Designing a minibinder against a HIRAN domain-containing protein

The target was a HIRAN domain-containing protein from an Acidimicrobiales bacterium.

Target sequence: MLRPVERQSRTRQGAIVTTGHQLVHESSGLPVTPSAPELRRAGIVLVHPRPRDPRDADMSQSFRDALAAAAFSPGSRVQVLPDPSEPHDPEAVGIWSGDASLRLGWVPNVPAADLSRRLRAGEVRIGVALNEGCALDGTRLGIEVLIAPPEVVARLGAALL

Starting binder: SKLYELDDEDYEIFFFLLRFYTQNGGISEKVREAFLKNFPEFEGKFDYLLEVVEEVEEEIANQ

Folding the sequences together gives this model.
């Protein structure tokens, strides 16, 4: 059984803070790893949005700027949308702010392929921003997003809502 | 920065390590051993990605 746990921590050097919910195994209390088979069995995709092409300096900067500009609080909704306008990657899946005004990045390619097929087939998925890593100056290094069917999000409980 | 050049798998593991690193204020040998006991699948990547975590923290500290 998987459970979200609210956590905040800060390094001794003080440069980085992690904040929000972390998905854990209920039996052990250990954090769920990105490859945990329990995620697949529960229908959960757990990922950090990425820039479209991390090697492209302008795209990477645009990604960092979007993360910095996003209105974010742990547990808030994000939009998970197939990107039909991407001709070189028809399986691309975007992650957007809750009001869909700002693209926060893309789902990594491997989970994106299956997720894209499911979304295009009409399956419903809810995206939830779980946690973030930030510098003390406010620079957001990344966010972790949980993507799951509505019934799965409901079972994970009010801490996500 | 080296963070955004990681492949997808390493990028996910980086944030997993970052959360562990921030909770422990750095990595001692004892902490490394406990981590890899619980997450042996990361043994081949741990030291490399920890270097990335430390590089990112240094970049932030020098701003």

Nothing was measured in a lab: every structure and outcome here is a computed prediction.

The first candidate made the binder substitutions Y11->R and N38->Y, and the predicted effect was strongly negative. Y11 had rested against target H48 and R50, and N38 against target L30. The variant could not be placed reliably, so its contacts are unknown. An arginine beside target R50 may have been repelled, although either change could be responsible.

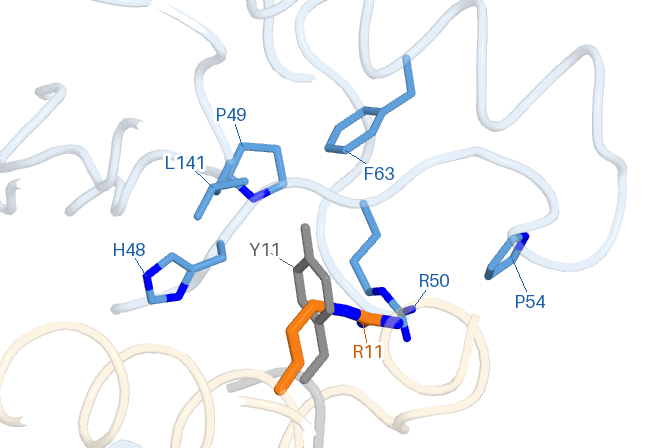
Y11->R overlaid on the earlier pose near target H48 and R50, with the old side chain gray, the new one orange and target residues blue. Each close-up shows one of several predicted models, with close polar atoms joined by dashes; the text counts only contacts that most of the models share.

Next came F16->I and T22->N, both in the binder's first helix, which came out ahead in the prediction. F16 had lain against target P31 and T33, whereas the smaller isoleucine only grazed that loop. T22 had hydrogen-bonded to target S9 and T18, while asparagine bonded to the backbone of target C134. The binder shifted, and its Y4 gained packing against target P51, P54 and S60. The benefit may have come from this new seating as a whole. With both substitutions kept, this became the working design.

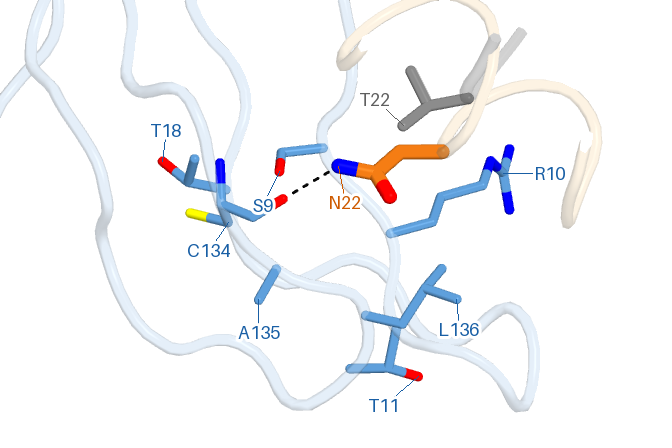
T22->N with target S9, T18 and C134.

With L17->F and E55->D, the prediction was essentially unchanged. Neither binder position touched the target consistently, before or after. A salt bridge appeared between binder E59 and target R64 without evident benefit, and the working design stayed as it was.

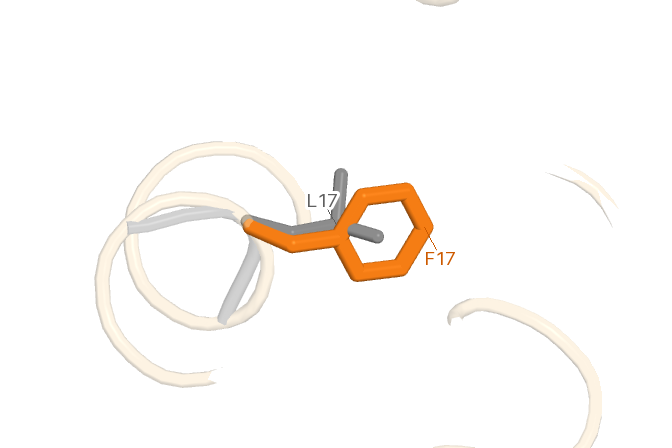
L17->F, with no target residue close enough to draw.

The pair Q23->G and Y48->K had a negative predicted effect. Binder Q23 had only brushed target R7 and Q8, and glycine made a backbone hydrogen bond with target R10. Position 48, in the third helix, had no lasting contact in either form. The binder moved, however, and its Y4 lost target P51, P54 and a backbone bond to R50, which may have outweighed the new bond.

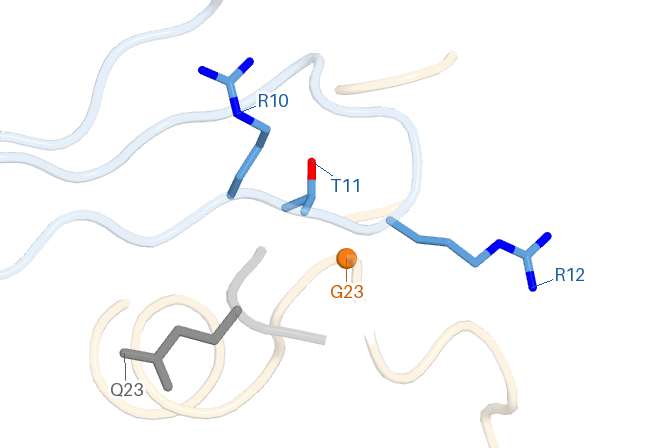
Q23->G near target R10, with the old binder overlaid on the new pose.

Combining D7->S with Q23->G also left the candidate behind in the prediction. Binder position 7 just skimmed target R50 with either side chain, and this time the glycine found no stable partner. Again the binder moved and its Y4 left target P51 and P54. Glycine tends to loosen helices, a possible common cause, though it was never tried alone.

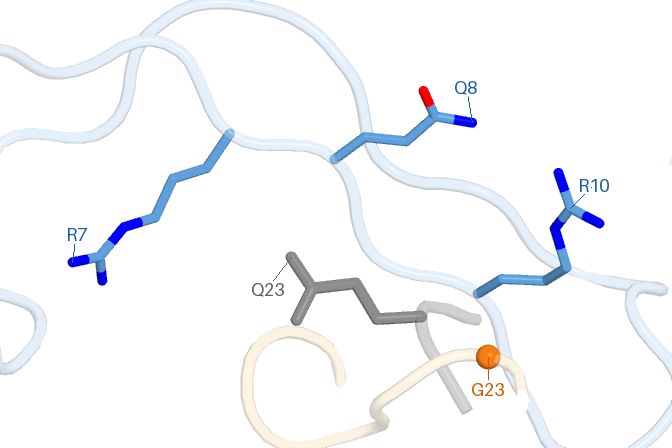
Q23->G near target R7, Q8 and R10.

For E12->L with F15->N, the predicted effect was sharply negative. Binder E12 had packed against target P34, V47 and H48, hydrogen-bonding to both the backbone and side chain of H48. Binder F15 had sat among target H48, G133, L141 and G142. No dependable pose emerged, but leucine's side chain cannot hydrogen-bond and asparagine cannot cover a ring's area, so two neighboring anchors were probably weakened together.

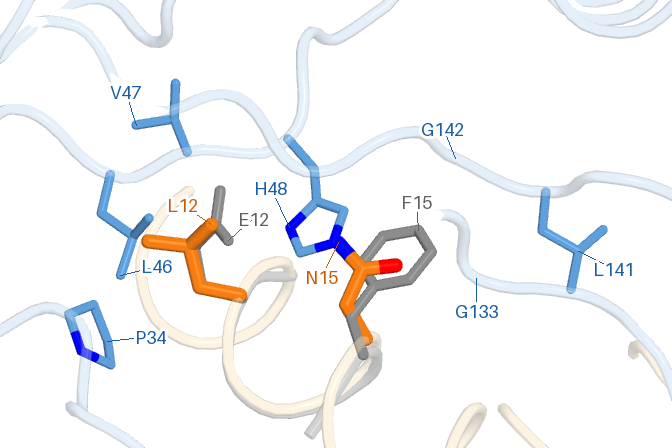
E12->L and F15->N overlaid on the earlier pose around target P34, H48 and L141.

The candidate carrying R19->K and Q23->L came out behind. Binder R19 had made a hydrogen bond to target N131 and a salt bridge to E144. Lysine kept the bridge but lost the bond, lying against target Q22 and P31 instead, while binder L23 bonded through its backbone to target R10. Binder Y4 once more slid off the two target prolines. Preserving the charge was not enough here.

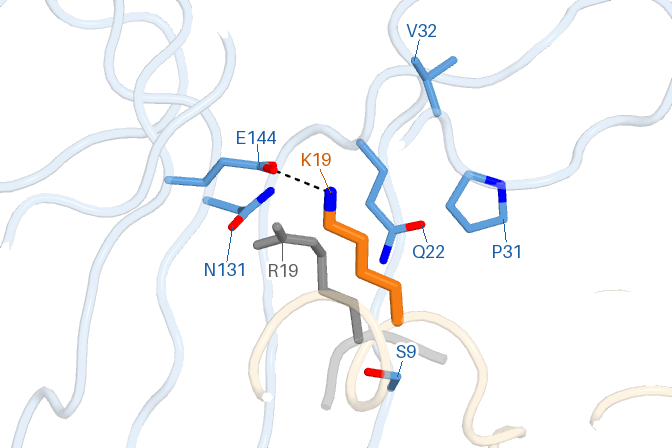
R19->K near target Q22, N131 and E144, with the old binder overlaid on the new pose.

Y4->D and N38->M together fell far behind in the prediction. From the binder's opening loop, Y4 had contacted target P51, P54, S60, F63 and R64. Aspartate formed a salt bridge with R64 but otherwise touched only P54, and the binder shifted. Binder M38 met target L30 just as asparagine had. The lost ring is therefore the likelier cause, since a small charged group is a poor match for prolines and a phenylalanine.

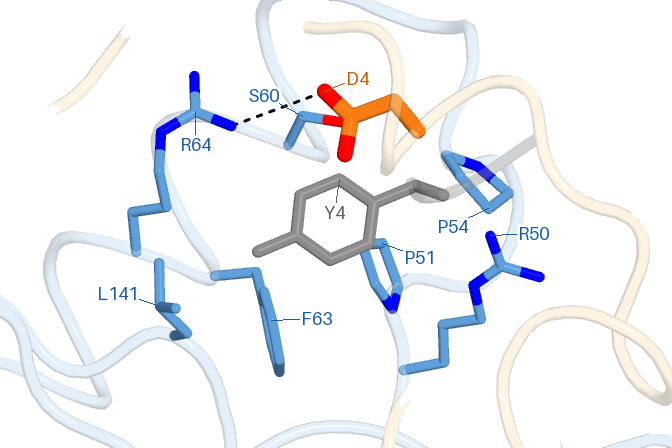
Y4->D among target P51, P54, F63 and R64.

L17->F was then paired with I27->D, and the predicted effect was positive. Neither binder residue, old or new, held a contact with the target. Elsewhere, binder Y4 and D8 gained hydrogen bonds to the backbones of target L141 and N109 respectively, and binder I16 settled against target T33. Aspartate may suit the loop at position 27 better than a greasy isoleucine, but the contacts do not show why these gains arose. Both substitutions entered the working design.

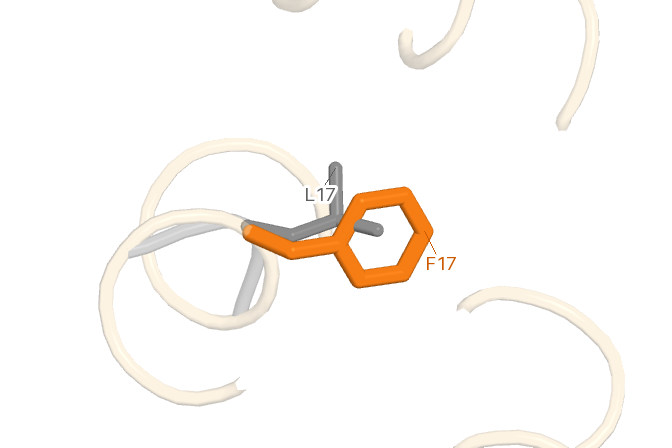
L17->F, with no target residue within drawing range.

L6->F with L18->P produced a large negative effect in the prediction. Binder L6 had bonded through its backbone to target R50, and binder L18 had packed against target G133 and C134. The new complex was too uncertain to read. Proline lacks the backbone hydrogen a helix needs and could have distorted the main binding helix, though the phenylalanine may also have contributed.

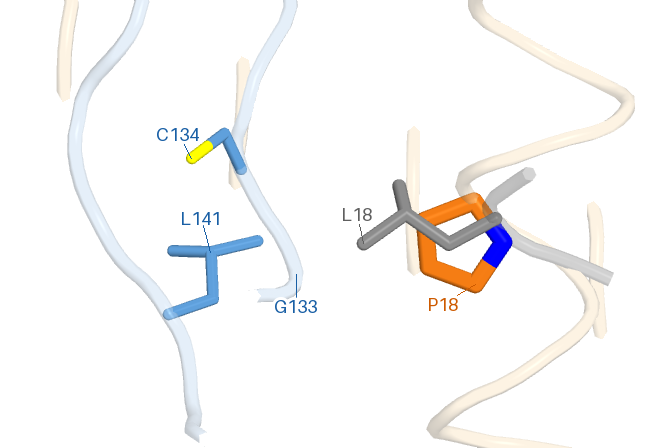
L18->P overlaid on the earlier pose beside target G133 and C134.

The substitutions E12->Q and L18->M came out far behind, again without a trustworthy pose. Both are chemically mild. Glutamine keeps glutamate's shape but drops its charge and turns one hydrogen-bond acceptor into a donor, which may not suit target H48. Methionine is more flexible than leucine and may have fitted less well against target G133 and C134.

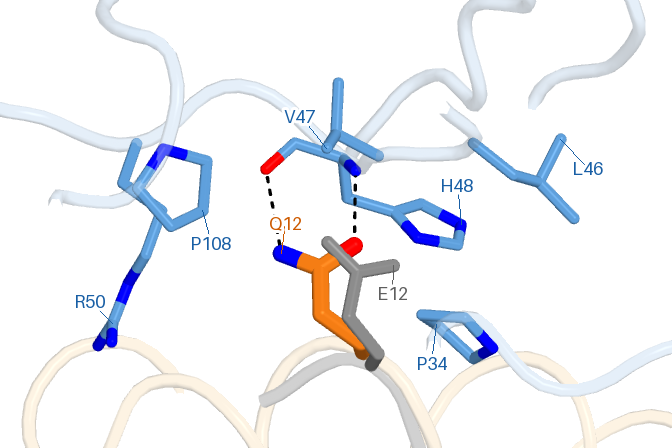
E12->Q near target P34, V47 and H48.

The prediction for E12->K with E59->A was also strongly negative. Binder K12 still touched target P34 and formed a salt bridge with E144, but both hydrogen bonds to target H48 vanished. Binder A59 gave up only a marginal contact with target R64. Taken with the leucine and glutamine candidates, this suggested that glutamate's grip on H48 mattered more than a new charge pair.

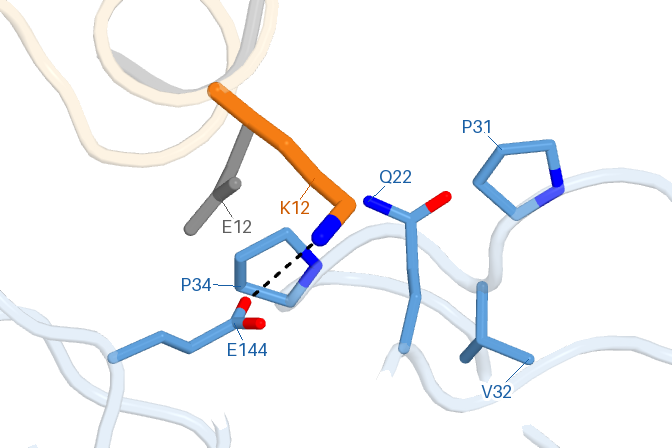
E12->K near target P34 and E144, with the old binder overlaid on the new pose.

N22->Q and I60->H put the next candidate behind the working design. Binder N22 had bonded to the backbone of target C134 and leaned on L136. The longer glutamine bonded instead to target T18 and the backbone of target I16. Binder H60 kept isoleucine's contact with target T139 and added a hydrogen bond to D137. Yet the binder shifted and its Y4 lost target R50, P51 and P54, so the new bonds may have favored a poorer seating.

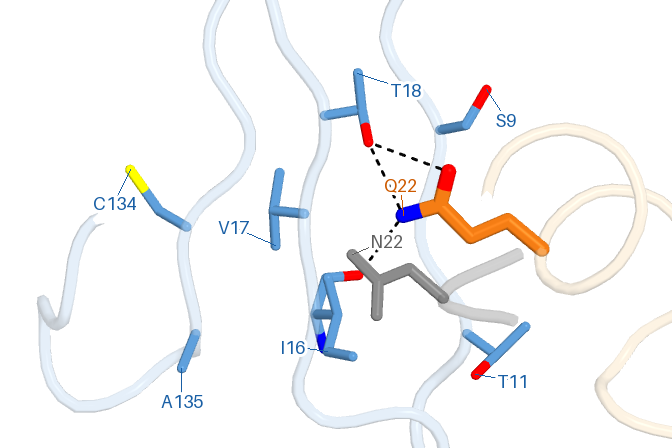
N22->Q with target I16, T18 and C134.

With L18->Y and Y21->P, the predicted effect was heavily negative. The bulkier residue at binder position 18 left target G133 and C134 for T11, I16 and T18. Proline removed binder Y21's contact with target L136 and may have bent the helix. In the altered pose, binder F15 also lost target G133 and L141.

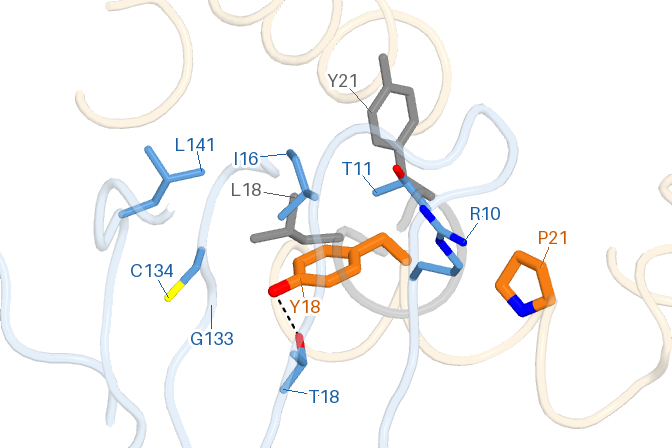
L18->Y and Y21->P with target T11, T18, G133 and C134.

Pairing L6->F with E57->D left the candidate far behind in the prediction. Binder F6 kept the backbone bond to target R50. In the third helix, E57 had packed against target L136 and bonded to its backbone, while the shorter aspartate bonded to target T11, Q13 and A15 instead. Binder N22 lost L136 too, hinting that this loop was the more valuable partner, although F6 cannot be cleared.

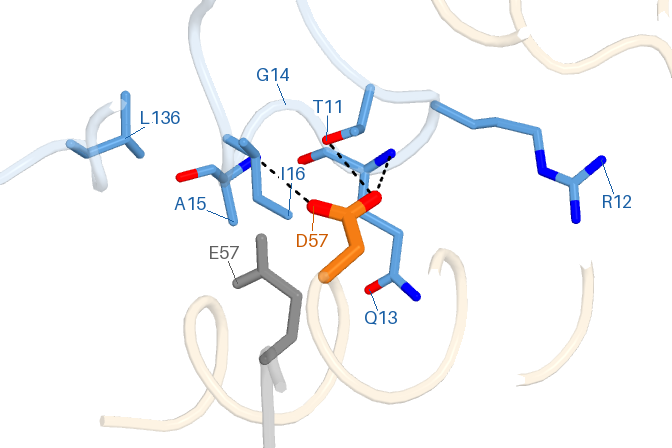
E57->D with target T11, Q13, A15 and L136.

E5->Q with F15->N had a large negative predicted effect. Binder position 5 made only glancing contacts either way. Binder N15 kept target H48 but lost G133, L141 and G142, and the binder shifted, pulling its Y4 off target R50, P51 and P54. As both candidates with N15 fared so poorly, the phenylalanine ring was probably central to the fit.

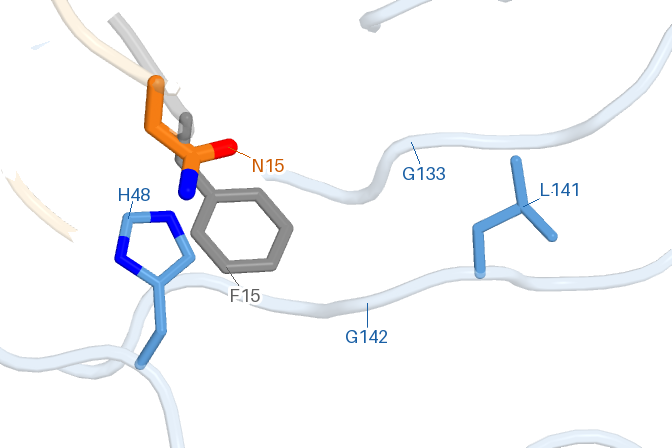
F15->N among target H48, G133, L141 and G142.

The best design overall carried F16->I, L17->F, T22->N and I27->D. It came out far ahead of the start in the prediction, with a confidently modelled interface.

Final binder: SKLYELDDEDYEIFFIFLRFYNQNGGDSEKVREAFLKNFPEFEGKFDYLLEVVEEVEEEIANQ

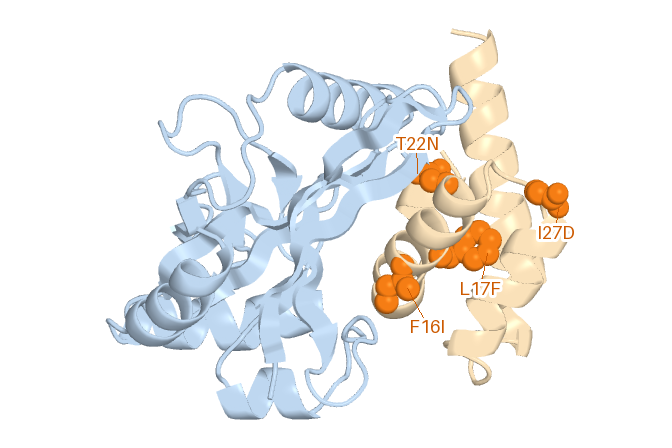
The final complex, with the target pale blue, the binder pale orange and side chains that differ from the start as orange spheres.

Since substitutions always came in pairs, the lessons for single positions are inferences. The predictions favor a binder with aromatic rings at position 4, against target P51, P54 and F63, at 11, against target H48 and R50, and at 15, against target H48 and L141. They favor glutamate at 12 to hydrogen-bond with target H48, supported by aspartate at 8 pairing with target R50. Along the target stretch from G133 to L136, they favor the binder's leucine at 18, tyrosine at 21, asparagine at 22 and glutamate at 57. Isoleucine at 16 and arginine at 19 complete the binding face of the first helix.

The predictions argue against proline or glycine in that helix, against replacing the rings at 4, 11 and 15 with polar side chains, and against trading established contacts for new salt bridges or hydrogen bonds. Changes that pulled binder Y4 off target P51 and P54 consistently came out behind.